Researcher: The target is a dehydrogenase from Spongiibacteraceae, possibly just one domain of it.

Target sequence: MQSRNEYFYQLFSELQKQCKDKVAGHLGHSEESNEQLLNDLDTLLKQFGQKTDYVDLGGDILQRIISHYPDITPLMHRDLLWFCGGQCLHYLGDEELERYQLIEERYFQAEAANYREIRAQAFGMH

Starting minibinder: PPRELLGRATVEVDGRRFTFDLYDERGAYADIRRYVKRELPRASVRTVADITFLIMRELGLLA

Folding the sequences together gives this model.
Amino acid sequence: MQSRNEYFYQLFSELQKQCKDKVAGHLGHSEESNEQLLNDLDTLLKQFGQKTDYVDLGGDILQRIISHYPDITPLMHRDLLWFCGGQCLHYLGDEELERYQLIEERYFQAEAANYREIRAQAFGMH
Amino acid sequence: PPRELLGRATVEVDGRRFTFDLYDERGAYADIRRYVKRELPRASVRTVADITFLIMRELGLLA
């Protein structure tokens, strides 16, 4: 029902909405910094799921939010850190990492898998 | 009969090369993670996950 790419696309779309709302709320950041953040999010969503380096762009966006937008950081879904990997994995705890690894194992072993359902089982349905 | 090679990925991390041959997409995440752990038995969970992602992405499994 919901593919891995559809699940994470929805999470990034929600993050874009939060960024737009908070930038409009006058966060004290430069106009150029805010424009670059929103432009990068737009680029990411347009390239999502394609054979480009959009995952690397995603990681750069998340780290920029953590470093420079502390009012947006708590609104950012932690699953995005797992999706982007790399330096973003430093923000996840060992228990979270174990559950994410279980999600990926189950997802790629299943035919016609529903990522949201597998994720819910790993984190919420014990 | 020999298994069909579905893909091959080579990634380089800190001057070290990792090459993985893919024969079955359904077990790919677990097989790649096992391969990386075998190559780097003392690596942290984060390092293993990161290299696993790089190999998965190179194989086109994560897009």

Modeller: Every structure and outcome here reflects a prediction of the interface, and none is a laboratory measurement.

Researcher: The first round changes the binder's arginine 26 to tyrosine. This loop arginine lies against target Gln109 and forms a salt bridge with Glu111. What happens?

Modeller: The modelled interaction holds level, so the starting design remains the incumbent. Tyr26 rests on target Gln109, Ala110 and Glu111, and its ring may make up for the lost charge pair.

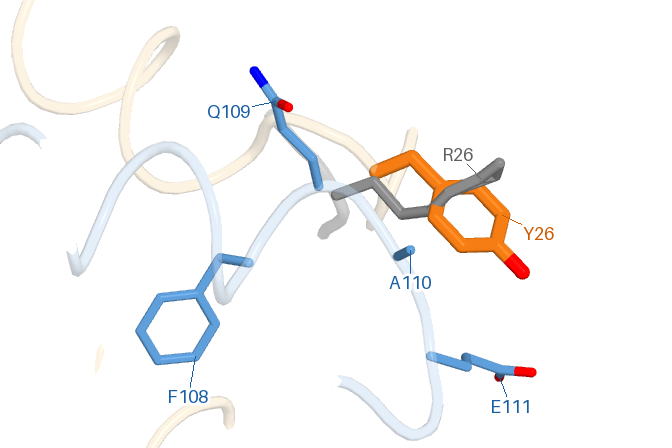
Arginine 26 to tyrosine near target Gln109 and Glu111, with the old side chain gray, the new one orange and target residues blue. Only one of the repeated predictions is pictured each time, with dashes for its possible hydrogen bonds; the text follows the consensus of the predictions, so the two can differ.

Researcher: What about alanine 49 to aspartate, in the binder's second helix? The alanine touches target Trp82.

Modeller: The modelled interaction gets much weaker, and the replacement is dropped. The binder has no reliable placement, probably because burying a charge against tryptophan is costly.

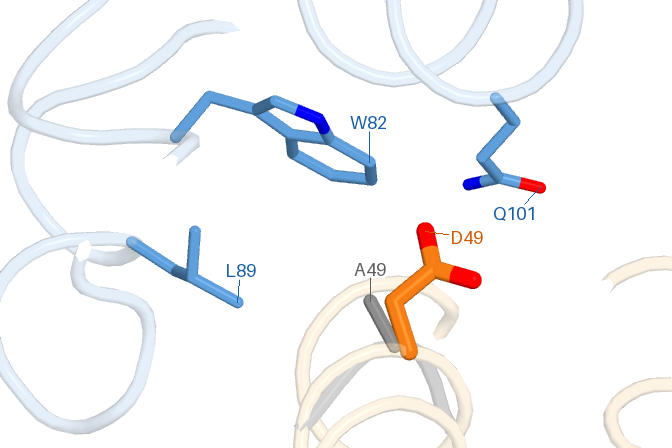
Alanine 49 to aspartate, overlaid on the earlier pose, with target Trp82, Leu89 and Gln101.

Researcher: And leucine 62 to isoleucine, in the binder's tail, where leucine meets target Arg4 and Phe108?

Modeller: Little changes in the prediction, and the incumbent stays. Ile62 keeps the same partners, suggesting that either hydrophobic shape fits.

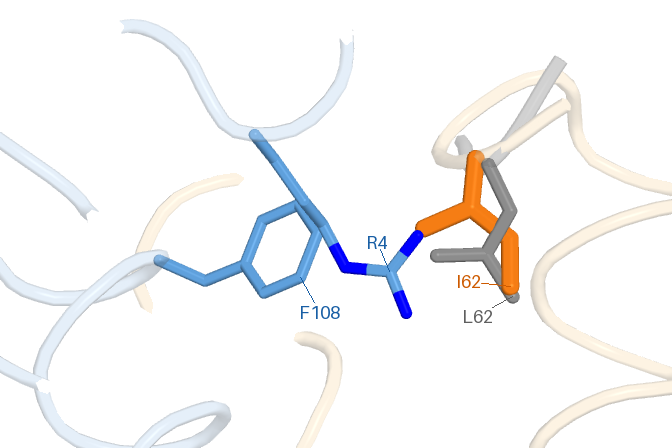
Leucine 62 to isoleucine beside target Arg4 and Phe108.

Researcher: This round pairs arginine 26 to serine with tyrosine 29 to asparagine. Arg26 reaches target Gln109 and Glu111, while Tyr29, in the binder's first helix, lies across target Gln101, Glu104, Glu105 and Phe108.

Modeller: Together they make the modelled interaction far weaker, and neither is kept. No dependable pose emerges. Losing the broad aromatic surface is a plausible cause, but the replacements are not separated.

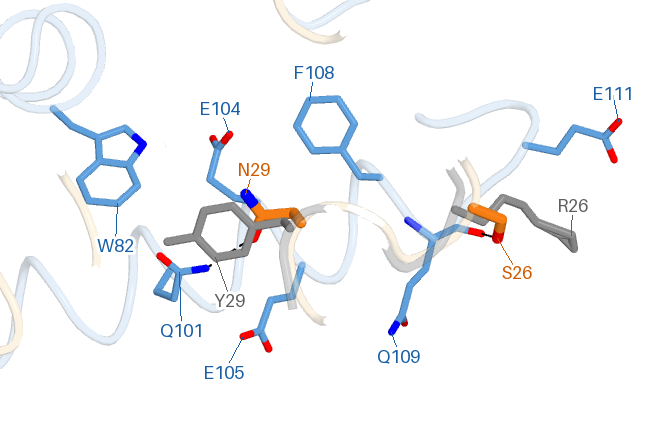
Arginine 26 to serine and tyrosine 29 to asparagine, with target Gln101, Glu104, Phe108 and Glu111.

Researcher: Take alanine 30 to leucine with leucine 61 to phenylalanine. The alanine sits against target Glu105, and the leucine, in the tail, grazes target Phe108.

Modeller: The modelled interaction weakens, so the incumbent stands. Leu30 still meets target Glu105, and Phe61 rests more fully on Phe108. These contacts do not explain the decline.

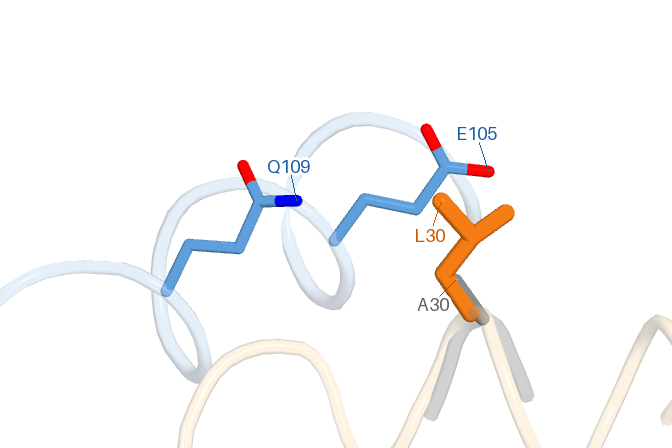
Alanine 30 to leucine near target Glu105 and Gln109.

Researcher: How about arginine 46 to lysine with leucine 62 to arginine? Arg46, in the second helix, hydrogen-bonds to the backbone of target Leu89 and Leu92, lies along Leu89, His90 and Leu97, and pairs with Asp94. Leu62 touches target Arg4 and Phe108.

Modeller: The modelled interaction is about as strong as before, and neither is adopted. Lys46 keeps its partners except target Leu89, while Arg62 brings a like charge near target Arg4. A new salt bridge from binder Arg33 to target Glu98 may offset that.

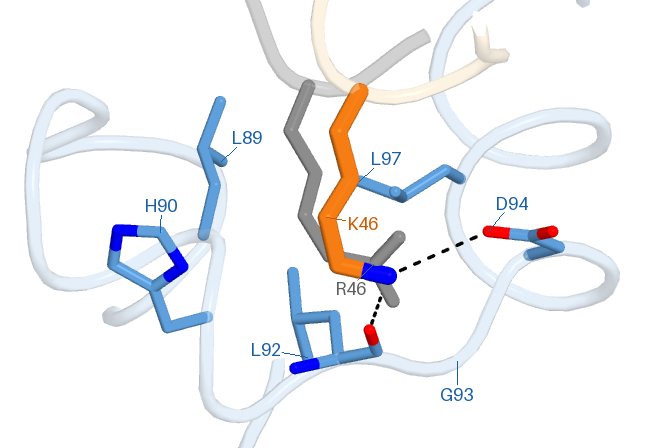
Arginine 46 to lysine among target His90, Leu92, Asp94 and Leu97.

Researcher: Now aspartate 50 to glutamate with leucine 61 to aspartate. Asp50, in the second helix, hydrogen-bonds to the backbone of target Gly86, and Leu61 brushes target Phe108.

Modeller: The modelled interaction gets stronger, and this pair becomes the incumbent. Glu50 gives up the hydrogen bond and lies against target Leu89, while Asp61 only skims target Lys51. Glutamate's longer reach and greater liking for helices could help, though either replacement might be responsible.

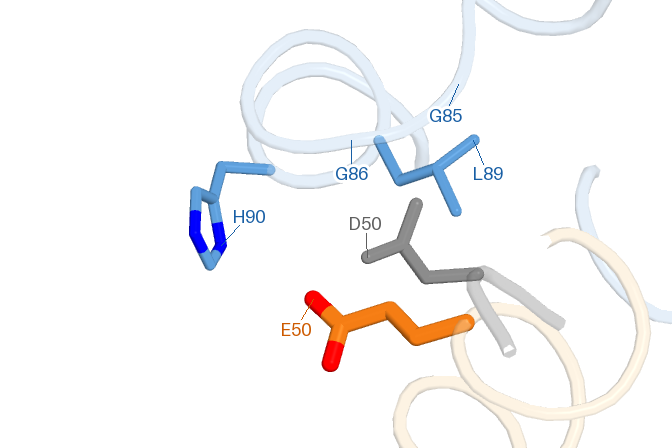
Aspartate 50 to glutamate near target Gly86, Leu89 and His90.

Researcher: What of phenylalanine 53 to tyrosine with arginine 57 to glutamate, both in the second helix? Phe53 covers target Cys84 and Gly85, and Arg57 pairs with target Asp56.

Modeller: A large weakening of the modelled interaction follows, and both are discarded. Tyr53 hydrogen-bonds to the backbone of target Trp82 and Phe83, but Glu57 faces the like charge of target Asp56. That repulsion may outweigh the new bonds.

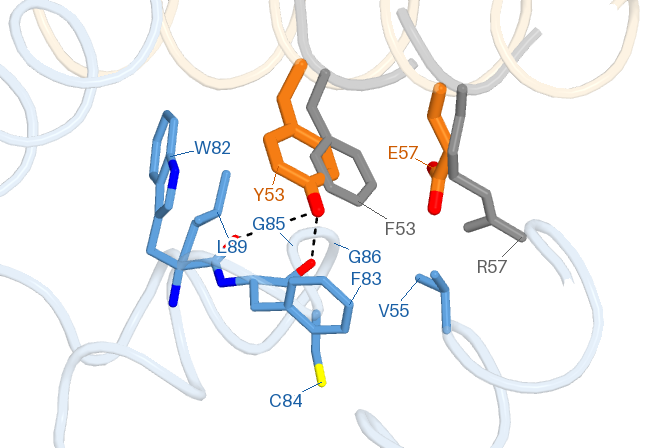
Phenylalanine 53 to tyrosine and arginine 57 to glutamate, with target Trp82, Phe83, Cys84 and Gly85.

Researcher: Consider arginine 26 to phenylalanine with alanine 63 to proline. Arg26 pairs with target Glu111 and makes a backbone hydrogen bond with Gln109. Ala63, ending the binder, barely reaches target Lys51.

Modeller: The modelled interaction becomes much weaker, leaving the incumbent in place. Phe26 finds no lasting partner, and Pro63 settles on target Tyr54. The loop's detachment may matter, but tyrosine was tolerated there, so losing arginine's charge is unlikely to be the whole explanation.

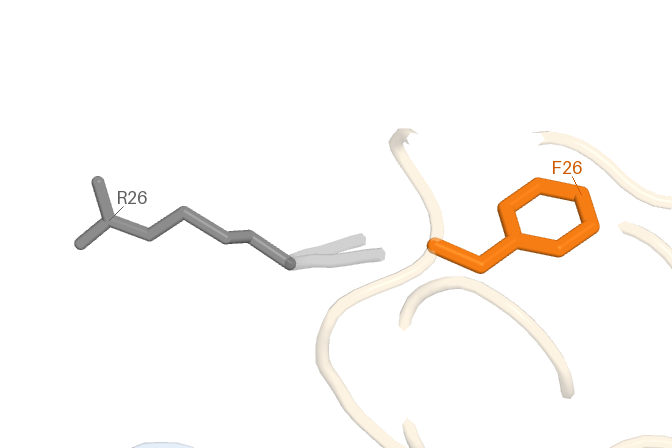
Arginine 26 to phenylalanine, with the old binder overlaid on the new pose and no target residue near enough to draw.

Researcher: And phenylalanine 53 to arginine with glycine 60 to aspartate? Phe53 sits on target Cys84 and Gly85, and Gly60, in the tail, has no stable contact.

Modeller: This pair strengthens the modelled interaction and becomes the incumbent. Arg53 lies against target Trp82 and hydrogen-bonds to the backbone of Trp82 and Phe83, despite the like charge of target Arg4 nearby. Asp60 stays unengaged. Backbone carbonyls at the end of a helix suit a positive donor, so Arg53 is the likelier contributor, although it is not isolated.

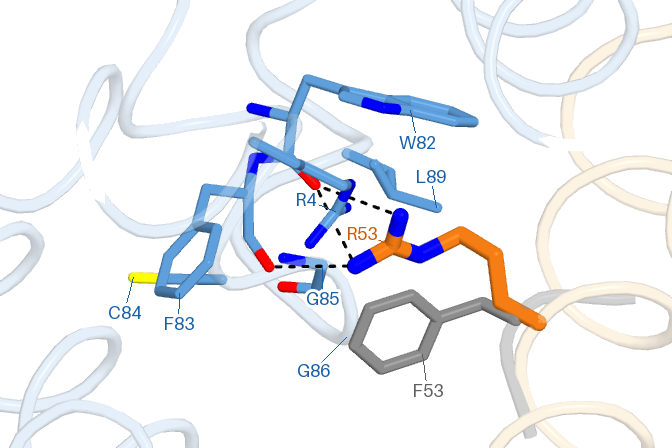
Phenylalanine 53 to arginine near target Arg4, Trp82 and Phe83.

Researcher: This round combines arginine 46 to lysine with arginine 57 to lysine. Arg46 bonds to the backbone of target Leu89 and Leu92 and touches His90 and Leu97. Arg57 meets target Thr52 and pairs with Asp56.

Modeller: There is no clear shift in the modelled interaction, and the arginines stay. Lys46 keeps the packing without the hydrogen bonds, and Lys57 loses steady contact. Those particular bonds appear dispensable, at least while both positions remain positive.

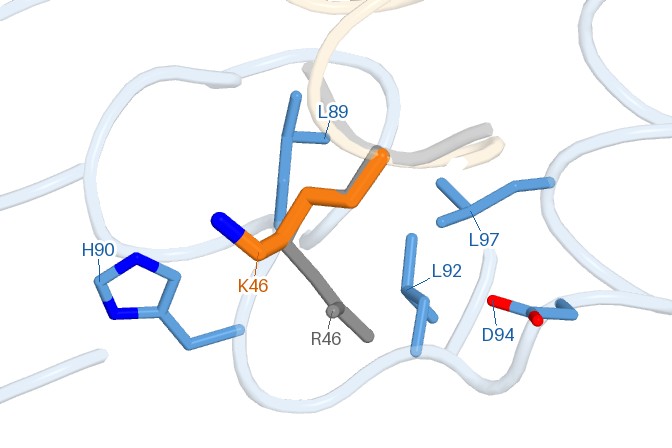
Arginine 46 to lysine beside target Leu89, His90, Leu92 and Leu97.

Researcher: What about aspartate 61 to leucine, restoring the starting residue? The aspartate hydrogen-bonds to target Thr52.

Modeller: The modelled interaction grows stronger, giving a new incumbent. Leu61 only brushes target Phe108, but binder Asp60 now pairs with target Lys51, and binder Gly27 makes a backbone hydrogen bond with target Phe108. The benefit may be indirect, through better seating of the loops. It also hints that Glu50 drove the earlier gain.

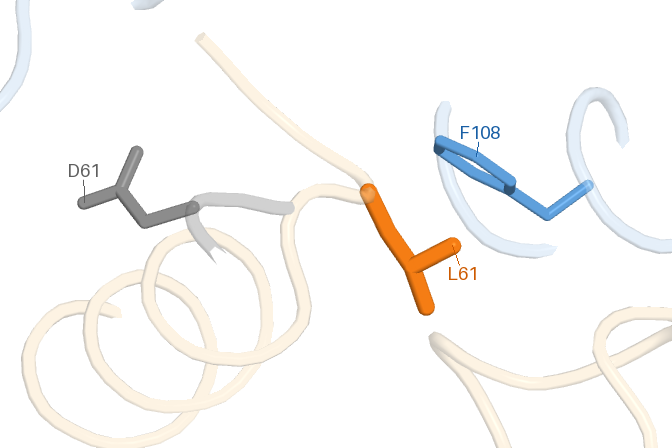
Aspartate 61 to leucine near target Phe108, with the old binder overlaid on the new pose.

Researcher: Take alanine 28 to serine with arginine 53 to phenylalanine. Ala28, in the first helix, grazes target Phe108, and Arg53 bonds to the backbone of target Trp82 and Phe83.

Modeller: The modelled interaction weakens sharply, and neither is retained. The binder shifts, with Ser28 against target Phe108 and Phe53 on target Trp82, Gly85 and Leu89. Phenylalanine's ring cannot donate those hydrogen bonds, which supports an anchoring role for Arg53, though serine may share the blame.

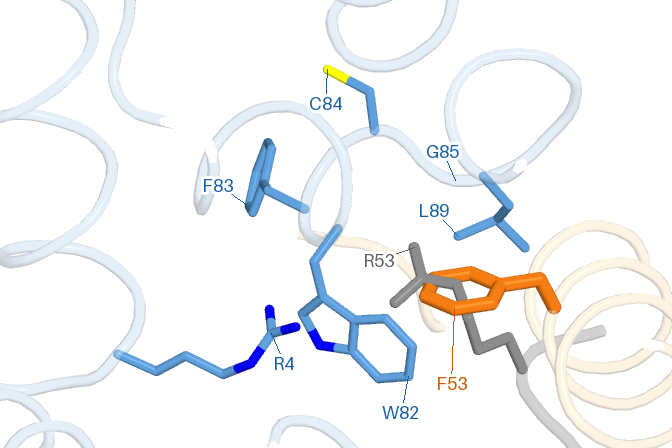
Arginine 53 to phenylalanine among target Trp82, Phe83, Gly85 and Leu89.

Researcher: How about tyrosine 29 to tryptophan with alanine 63 to leucine? Tyr29 touches target Trp82, Gln101, Glu104 and Glu105, and hydrogen-bonds to Gln101. Ala63 rests on target Tyr54.

Modeller: The result is a weaker modelled interaction, so the incumbent holds. Trp29 adds contact with target Phe108 but loses the hydrogen bond, and Leu63 moves to target Lys51. Binder Gly27 loses its backbone bond too. Extra bulk at either site may disturb the fit.

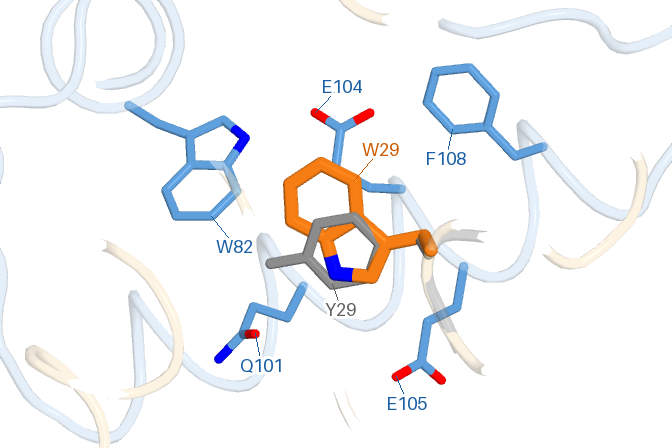
Tyrosine 29 to tryptophan with target Trp82, Gln101, Glu104 and Phe108.

Researcher: And glutamate 50 to glutamine with leucine 61 to glutamine? Glu50 lightly touches target Leu89 and His90, as Leu61 does target Phe108.

Modeller: The modelled interaction gets weaker, and both are set aside. Gln50 lies on target Leu89 and bonds to the Gly86 backbone, while Gln61 skims target Lys51. The links from binder Gly27 and Asp60 that arrived with leucine disappear, so position 61 may be responsible.

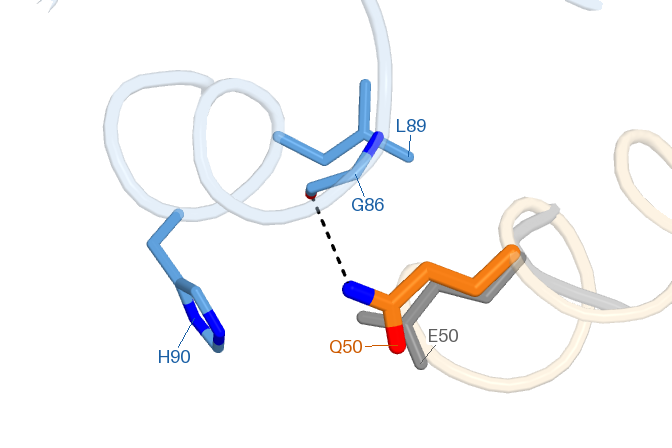
Glutamate 50 to glutamine near target Gly86, Leu89 and His90.

Researcher: Consider tyrosine 29 to glycine with valine 48 to lysine. Tyr29 spans target Trp82, Gln101, Glu104 and Glu105, while Val48, in the second helix, just reaches target Gln101.

Modeller: The modelled interaction is far weaker, and the incumbent stays. Gly29 barely meets target Glu105, and Lys48 remains marginal. Glycine probably empties the ring's site and loosens the helix, though lysine could also contribute.

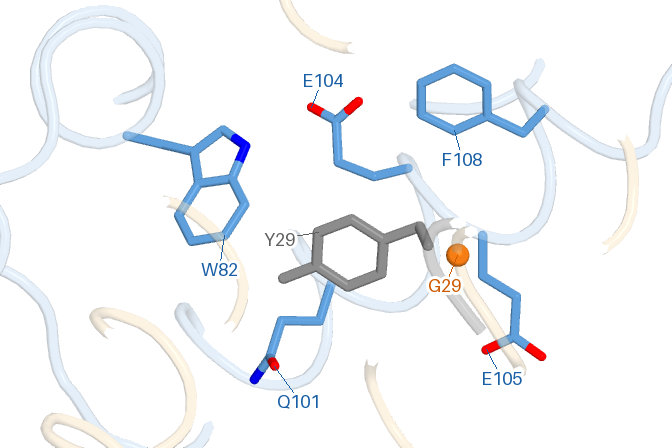
Tyrosine 29 to glycine with target Trp82, Gln101, Glu104 and Glu105.

Researcher: Which design comes out best, and what does this target want?

Modeller: The best carries aspartate 50 to glutamate, phenylalanine 53 to arginine and glycine 60 to aspartate. Its modelled interaction is much stronger than the starting design's, with a confidently predicted interface.

Final sequence: PPRELLGRATVEVDGRRFTFDLYDERGAYADIRRYVKRELPRASVRTVAEITRLIMRELDLLA

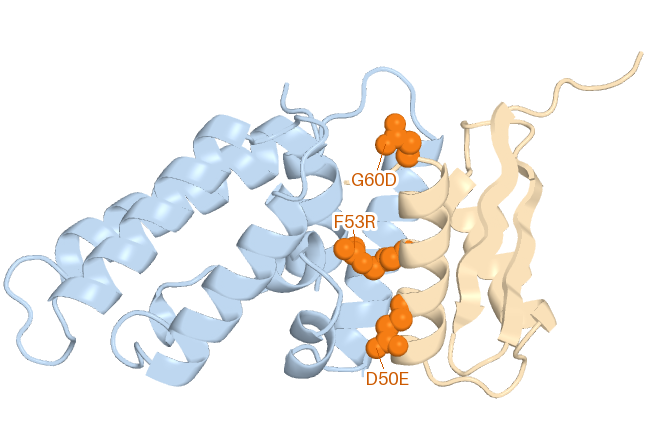
The whole final complex, with the target pale blue, the binder pale orange and side chains that differ from the start as orange spheres.

Modeller: The predictions favor a binder that surrounds target Trp82 with tyrosine at 29, a small uncharged residue at 49, and arginine at 53 to reach the backbone. They favor glutamate at 50 and leucine at 61. Binder Arg33 complements target Glu98 and Glu105, and Asp60 pairs with target Lys51, though neither is tested alone. Binder positions 46 and 57 accept arginine or lysine, 26 accepts arginine or tyrosine, and 62 is tolerant.

The predictions disfavor aspartate at binder positions 49 and 61. With less certainty, because the replacements came in pairs, they also argue against shrinking or enlarging binder Tyr29, putting phenylalanine at 26, and placing a negative charge at 57 opposite target Asp56.